Student: What are the target and the starting design, and how do they sit together?

Tutor: The target is a ParB-like protein from Bradyrhizobium diazoefficiens, possibly just one domain of it, and the binder is an antibody Fv.

Target: MAQIGTFTRAEDGSYTGTIKTLLLNIKVRFLPTEPSDNEKAPDLRVMAGNVEIGAAWQRTSKENTVYHSVKLDDPSFPAPIYANLVAVDDGYALVWSR

Starting design: VH: EVKLHQSGAELVNPGASVKISCKAPGYSIKGAYIEWVKQRPGHGLEWIGEIEGSTGNTNYNEKFKDKATFTADTSSNTAYMQLSSLTSDDSAVYYCAKDWFGYWGQGTTVTVSS VL: DIELTQSPSSMYASLGERVTITCKASQDISEFFNWFQQKPGKSPKTLIYHISKLKDGVPSRFSGSGSGQDYSLIISSLEFEDMGIYYCLQEGQYYSTFGGGTKLELK

Structure prediction before any mutation:
């Protein structure tokens, strides 16, 4: 498990921060989606500037905590990146696992 | 409600440096981008640049990259902008902002004496 | 580099009038487009963010719209307290750009 991002949450439900890995160092925003009847629709869009690079779905852990399951997928990536956006003591962390 | 507090007005000599602080009491600057803006009297707003509090990542308007230097101190929840080699063109009000420019500091007036 | 051209640079309008301020980008820009109001001697105040979302506490007579290169701020019925200077802003990955401003004065 590795933290690959640090984020802060705004009052409108968006998150803003940075994804930093060996090859990425990018400003990223998680934006709430329009309400939808589609149960599979994501709850957040993931934006890097003008480019939509992923989506996120709200989940509840076994310990009854709310987090987001995140998929990052862009043609420049060799494979999709899966991570969780989780609350921490003073903000939010994006945590990657293999 | 987020409120940004900036350091007080500065009267400085040409060629000197000044360091402006921007504090976000009650909110962590980790993960946040702090924006810096210049406004000369009778002029519009100019974006100077930004810093992300935890990584120290910066982006500078090219016009200001040799004038301004950003730092951040997560332990004090404070962002700083240092302006160097001051001239009369640097006399202005300087603002910090946070959260998509949703919250603005009160401004810091810098006056470079003749 | 992205330039924002605000129009008009200044204007006079009457109370109750519908006012439109435009901002044109030199190229297509992201969804991260904001409008600000600044009163004399005060910090800028955010009116609209993310093209069309009203900041909390901003009167509903303000609205924003646009896409691609063309963006607008609309005041549906001008009130006395709406006098001031209005700025647009685009937020990019590496650079943000303010428009030149629009001074709105009452007749």
């Amino acid at each position: 498990m590795a933290q690959i991002g640090t984020f802060t949450r705004a009052e409108d439900g968006s998150y803003t921060g940075t994804i930093k890995t060996l090859l990425l160092n990018i400003k990223v925003r998680f934006l709430p989606t329009e309400p939808s009847d589609n149960e599979k629709a994501p709850d957040l869009r993931v934006m890097a500037g003008n480019v939509e690079i992923g989506a996120a779905w709200q989940r509840t852990s076994k310990e009854n905590t709310v987090y987001h399951s995140v998929k990052l997928d862009d043609p420049s990536f060799p494979a999709p990146i899966y991570a969780n956006l989780v609350a921490v003591d003073d903000g939010y962390a994006l945590v990657w696992s293999r | 409600e987020v409120k940004l507090h900036q350091s007080g007005a500065e009267l400085v000599n040409p060629g000197a440096s000044v360091k402006i602080s921007c504090k976000a009491p009650g909110y962590s600057i980790k993960g946040a981008y702090i924006e810096w803006v210049k406004q000369r009297p009778g002029h519009g707003l100019e974006w100077i640049g930004e810093i992300e509090g935890s990584t120290g990542n910066t982006n500078y308007n090219e016009k200001f990259k040799d004038k301004a230097t950003f730092t951040a101190d997560t332990s004090s929840n404070t962002a700083y902008m240092q302006l160097s080699s001051l001239t009369s063109d640097d006399s202005a009000v300087y603002y910090c902002a946070k959260d998509w420019f949703g919250y603005w500091g009160q401004g810091t007036t810098v006056t470079v004496s003749s | 580099d992205i330039e924002l051209t605000q129009s008009p640079s200044s204007m006079y309008a009457s109370l109750g009038e519908r006012v439109t301020i435009t901002c044109k980008a030199s190229q297509d820009i992201s969804e991260f487009f904001n409008w600000f109001q600044q009163k004399p001697g005060k910090s800028p105040k955010t009116l609209i963010y993310h093209i069309s979302k009203l900041k909390d506490g901003v009167p509903s007579r303000f609205s924003g719209s646009g896409s691609g290169q063309d963006y607008s701020l609309i005041i549906s019925s001008l009130e006395f307290e709406d006098m001031g200077i209005y700025y647009c802003l685009q937020e990019g990955q590496y650079y943000s750009t303010f428009g030149g401003g629009t001074k709105l004065e009452l007749k």

All structures and binding outcomes here come from computation, not measurement. Numbering is sequential along each chain.

The Fv lies across the target's strands and neighboring loops. VH Y33 and E50 meet target K27, while VH W100 and VL F32 rest against target R29 and L31. VH CDR-H1 reaches the loop carrying target D90, and VL approaches the loop carrying target E11 and D12. This design is our first template, the running best against which each variant is compared.

Student: What happens with VH S28D/S54N and VL F32Y? S28 lies against target D90, S54 grazes target T6, and F32 covers target R29, L31 and M47.

Tutor: Predicted affinity falls sharply, and no reliable binding arrangement emerges. An aspartate could repel target D90, and a tyrosine hydroxyl could be awkward near target L31 and M47, but the effects cannot be separated.

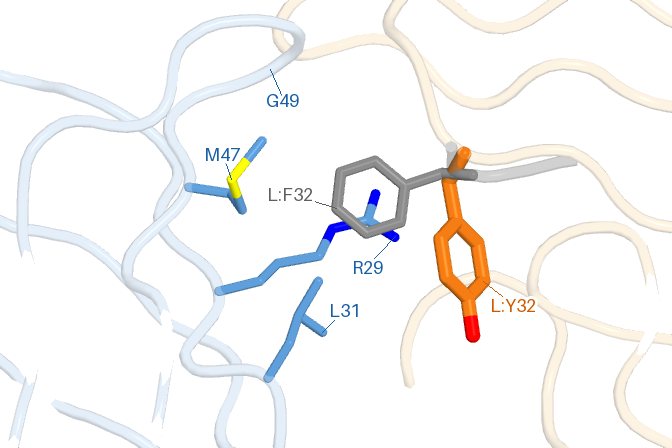
VL F32Y, laid onto the template's pose near target R29, L31, M47 and G49, with the old side chain gray, the new one orange and target residues blue. Only one of the repeated predictions is pictured each time, with dashes for its possible hydrogen bonds; the discussion ignores those that don't recur across predictions.

Student: And VL S30H/E31Y/F32Y, in CDR-L1? S30 touches target N50, E31 forms a salt bridge with target R45, and F32 covers target R29, L31 and M47.

Tutor: This is a far poorer predicted binder, with no dependable placement. It gives up a charge pair and enlarges adjacent side chains, and either could be responsible.

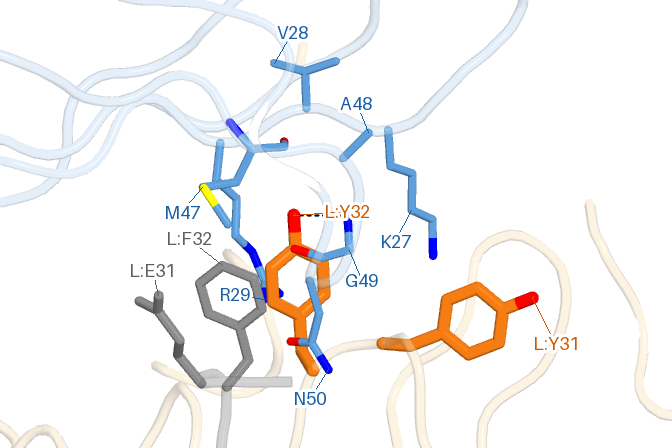
VL E31Y/F32Y with target K27, V28, R29 and M47 through N50.

Student: What about VL G92W, in CDR-L3, where the glycine only brushes target K27?

Tutor: It comes out far behind in the prediction, and its position on the target is uncertain. Tryptophan may not fit, or the loop may need glycine's backbone freedom.

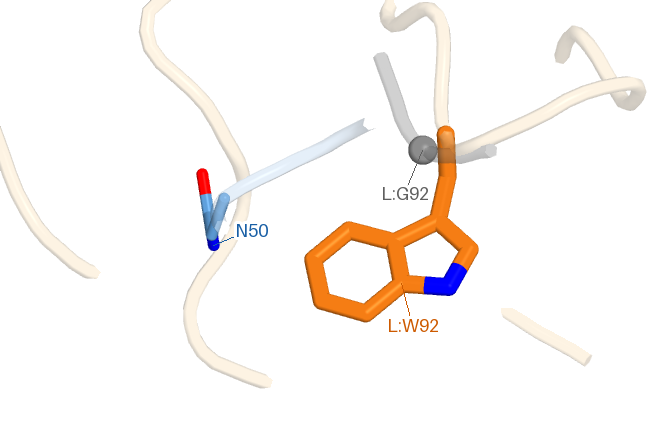
VL G92W beside target N50.

Student: How does VH G31Y with VL S30G/Y49F fare? G31 skims target T6, F7, T8, T16 and G17. S30 touches target N50, and the framework residue Y49 rests on target D12 and hydrogen-bonds to it.

Tutor: It is greatly inferior by the score, and the complex is poorly defined. Phenylalanine cannot make Y49's side-chain hydrogen bond, though the other replacements may matter as much.

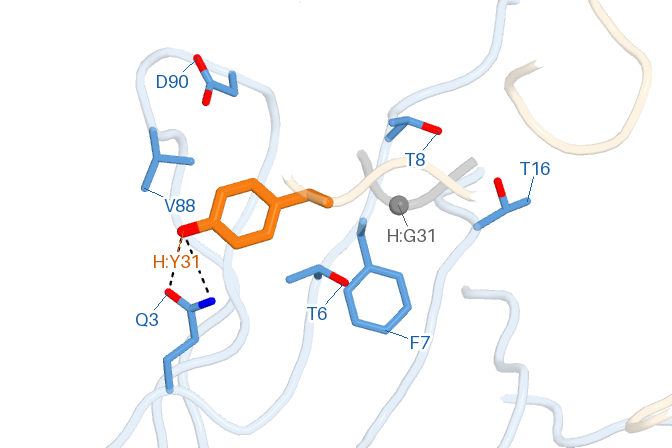
VH G31Y among target Q3, T6, F7, T8, T16, V88 and D90.

Student: What does VL D56N do? This CDR-L2 aspartate sits close to target E11.

Tutor: Predicted affinity rises. N56 hydrogen-bonds to target E11, and VH W100 and VL Q93 gain contacts with target K27. The amide probably relieves repulsion between like charges while offering a hydrogen-bond donor of similar size. This becomes the template.

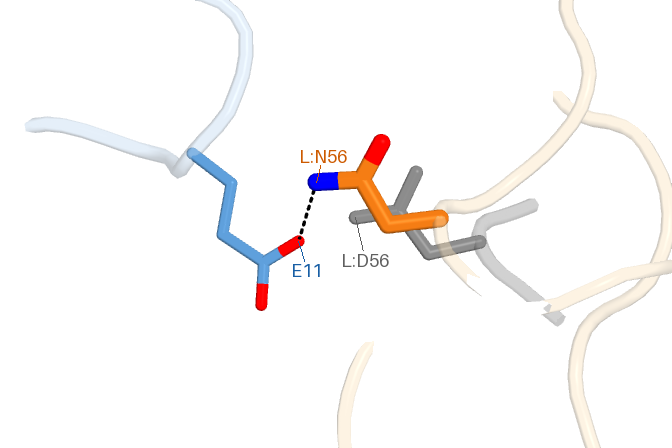
VL D56N beside target E11.

Student: And VH T55I, in CDR-H2, where the threonine rests against target T18?

Tutor: It is a better predicted binder. I55 keeps that contact and also reaches target K20. Threonine's methyl group and lysine's hydrocarbon stem offer nonpolar surface, which isoleucine likely covers more fully. I55 joins N56 in the template.

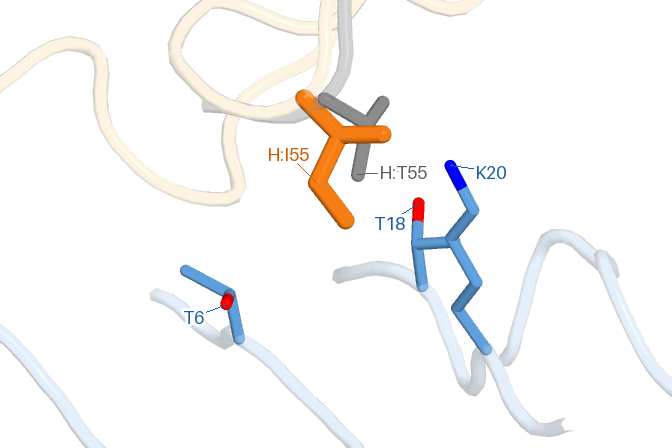
VH T55I with target T6, T18 and K20.

Student: What about VH Y33R, in CDR-H1? The tyrosine lies over target G17 and K27 and hydrogen-bonds to target T18.

Tutor: This is expected to reduce affinity greatly, and the model finds no convincing fit. Arginine removes the ring and would bring positive charge near target K27, both plausible costs.

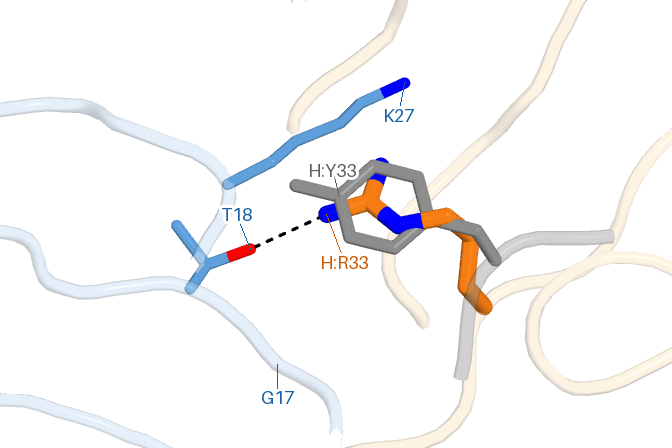
VH Y33R with target G17, T18 and K27.

Student: How about VH S54F? That CDR-H2 serine makes only glancing contact with target T6.

Tutor: The variant comes out well behind in the prediction, by a large margin. F54 does settle against target T6, but VL Y49 loses its hydrogen bond to target D12. The ring may nudge the whole Fv, so that a local gain costs a distant contact.

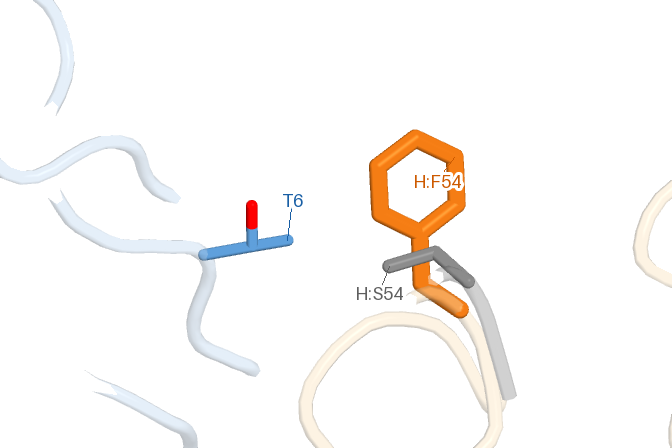
VH S54F beside target T6.

Student: What follows from VH E50V, in CDR-H2, where the glutamate forms a salt bridge with target K27?

Tutor: Predicted affinity falls steeply, and no trustworthy complex forms. Valine cannot balance the lysine's charge, which suggests that this pairing anchors the interface.

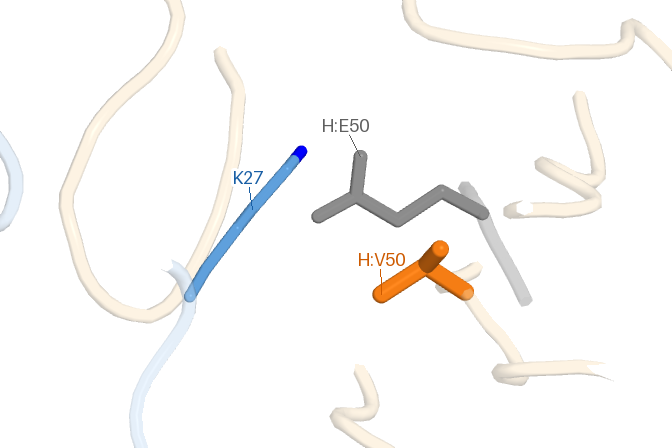
VH E50V beside target K27.

Student: And VH S54E, at the serine that grazes target T6?

Tutor: It is a poorer predicted binder, though less severely than S54F. E54 hydrogen-bonds to target T6, so the contacts do not explain the decline. Both results would fit a site that prefers a small side chain.

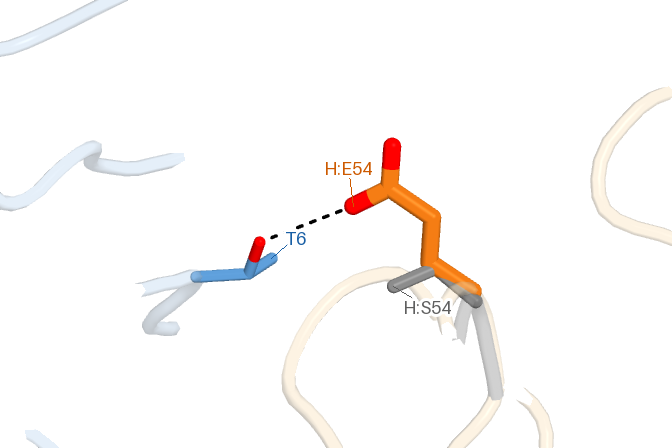
VH S54E beside target T6.

Student: What about VH Y33F/E50K/N57Q? Y33 contacts target G17, T18 and K27, E50 pairs with target K27, and N57 hydrogen-bonds to target N25.

Tutor: It is far inferior by the score, with no credible docking. Lysine would face target K27 with a like charge, which fits the E50V result. The lost tyrosine hydroxyl and the longer amide may also contribute.

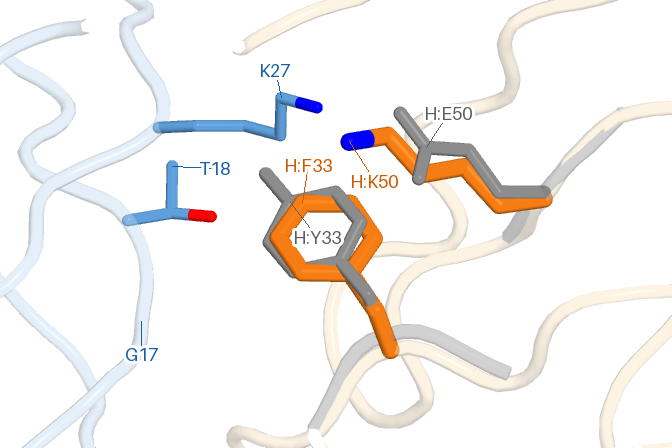
VH Y33F/E50K, laid onto the template's pose near target G17, T18 and K27.

Student: And VH Y33N/E52V with VL Y49F? Y33 contacts target G17, T18 and K27, E52 brushes target T18, and Y49 hydrogen-bonds to target D12.

Tutor: These are expected to reduce affinity substantially. N33 makes no lasting contact, V52 still only brushes target T18, and F49 rests on target D12 without the hydrogen bond. The Fv shifts, gaining some contacts while VH I55 leaves target T18 and VH W100 leaves target R29. Losing the ring at VH 33 may loosen the fit, but no replacement is isolated.

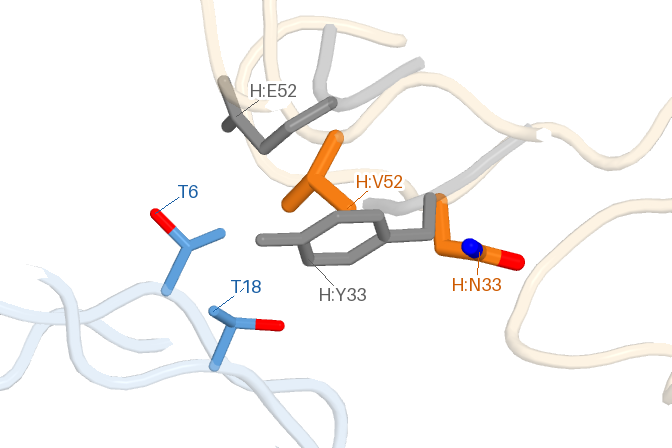
VH Y33N/E52V near target T6 and T18, with the old binder laid onto the new pose.

Student: What does VH G31L do, at the CDR-H1 glycine skimming target T6, F7, T8, T16 and G17?

Tutor: It comes out far behind in the prediction, without a well-defined binding mode. Leucine's branched shape may suit this surface poorly, though no contacts are available to confirm that.

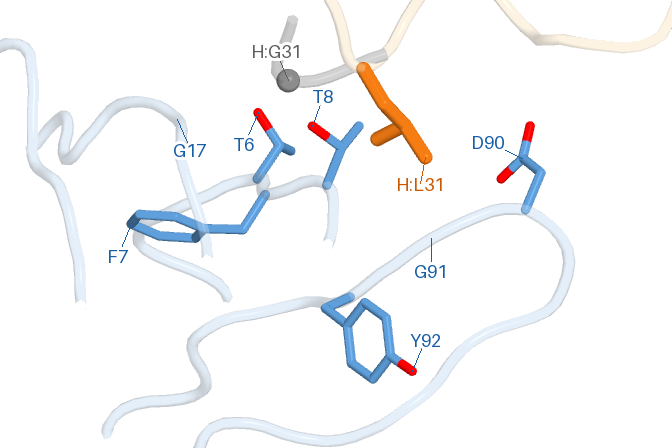
VH G31L among target T6, F7, T8, G17, D90, G91 and Y92.

Student: How does VH G31F/N57R/F101Y fare? G31 skims those same strands, N57 hydrogen-bonds to target N25, and F101, in CDR-H3, has no lasting target contact.

Tutor: Together they are expected to enhance affinity. F31 nestles against target T6, F7, V88, D90, G91 and Y92. R57 stretches along target T18, N25, I26 and K27 and hydrogen-bonds to the N25 backbone, while Y101 just brushes target A10 and T16. VH E35 gains a salt bridge to target K27, although VH W100 loses contacts.

A flat ring may fit this largely nonpolar patch in a way leucine cannot. However, G31L and G31Y appear with different companions, so the fit could depend on context, and credit cannot be divided here. All three replacements enter the template.

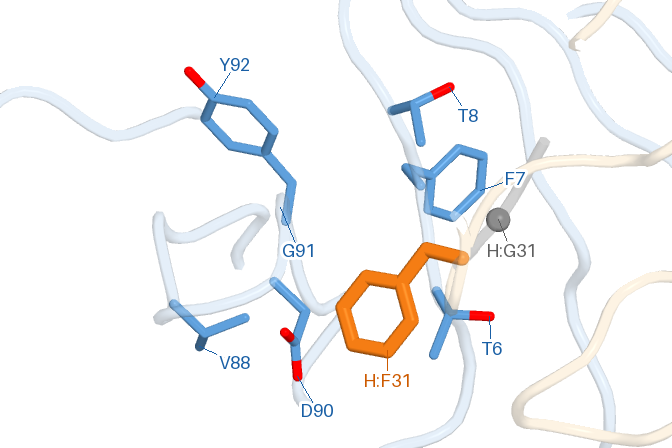
VH G31F among target T6, F7, T8, V88, D90, G91 and Y92.

Student: What about VH F31S, at the ring lying against target T6, F7, V88 and D90 through Y92?

Tutor: Predicted affinity falls a long way. Serine only skims the patch, and a hydrogen bond that VH S54 makes to target T6 in the template disappears. This single replacement supports the ring's importance in this template, probably because it fills space that serine leaves empty.

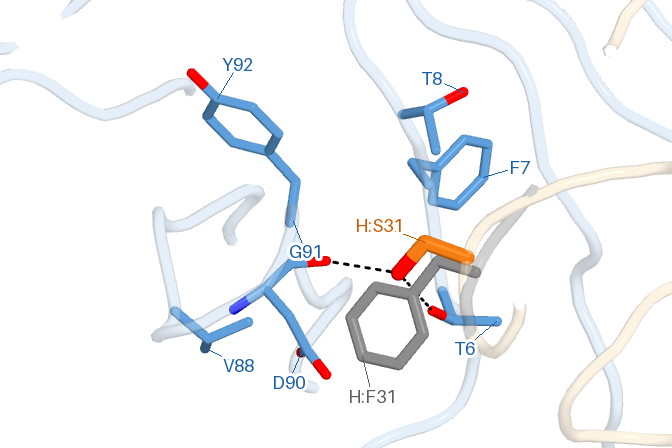
VH F31S among target T6, F7, T8, V88, D90, G91 and Y92.

Student: And VL K55I, in CDR-L2, where the lysine forms a salt bridge with target E11?

Tutor: Predicted affinity is essentially unchanged. I55 on VL makes no lasting contact, VL N56 loses its hold on target E11, and the bond from VH S54 to target T6 goes too. Perhaps water competes well for the charges at this loop, leaving the bridge worth little. The template keeps K55.

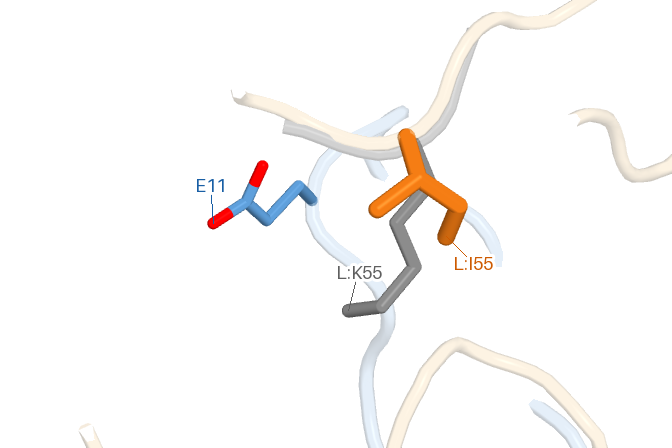
VL K55I beside target E11.

Student: What happens with VH F31S/A32S and VL N56D? F31 fills the patch around target F7 and Y92, A32 grazes target T8, and N56 touches target E11 and hydrogen-bonds to it through the backbone.

Tutor: This is a much poorer predicted binder. S31 holds only target T6 and F7, and S32 still grazes target T8. D56 keeps the backbone bond but restores the like charge beside target E11, while VH S28 and S54 lose hydrogen bonds. F31S alone already causes a large decline, so the others' share is unclear.

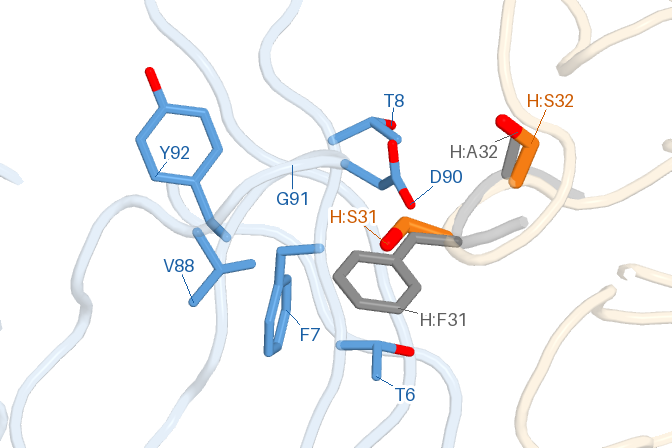
VH F31S/A32S among target T6, F7, T8, V88, D90, G91 and Y92.

Student: Which design is best overall?

Tutor: The template carrying VH G31F/T55I/N57R/F101Y and VL D56N. It is a far better predicted binder than the start, and its interface is modelled with confidence.

Final design: VH: EVKLHQSGAELVNPGASVKISCKAPGYSIKFAYIEWVKQRPGHGLEWIGEIEGSIGRTNYNEKFKDKATFTADTSSNTAYMQLSSLTSDDSAVYYCAKDWYGYWGQGTTVTVSS VL: DIELTQSPSSMYASLGERVTITCKASQDISEFFNWFQQKPGKSPKTLIYHISKLKNGVPSRFSGSGSGQDYSLIISSLEFEDMGIYYCLQEGQYYSTFGGGTKLELK

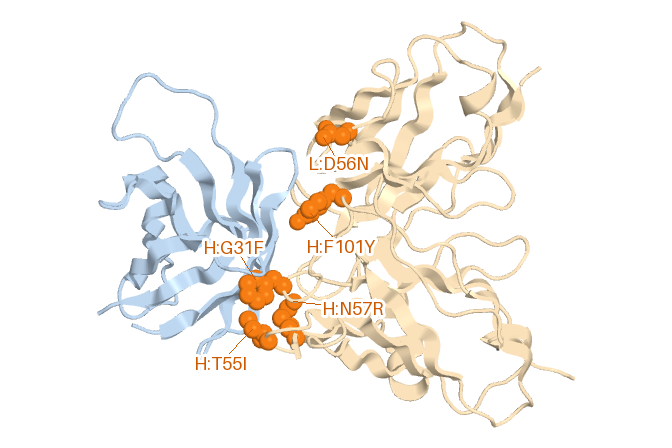
The whole final complex, with the target pale blue, the binder pale orange and side chains that differ from the start as orange spheres.

Student: So what does this target want from a binder?

Tutor: The predictions favor acidic partners for target K27, notably VH E50, with VH E35 and VL E91 alongside, and they favor keeping VH Y33 over target G17, T18 and K27. They also favor phenylalanine at VH 31 against the patch around target F7 and Y92, isoleucine at VH 55 over target T18 and K20, and a neutral amide at VL 56 beside target E11. VH R57 along target N25 to K27 and VL F32 over target R29, L31 and M47 make broad contacts, though neither is tested alone.

They argue against negative charge beside target E11, removing the acid at VH 50, arginine at VH 33, leucine or serine at VH 31, and bulk at VH 54 or VL 92. Matching shape and charge appears to count for more than simply adding a contact.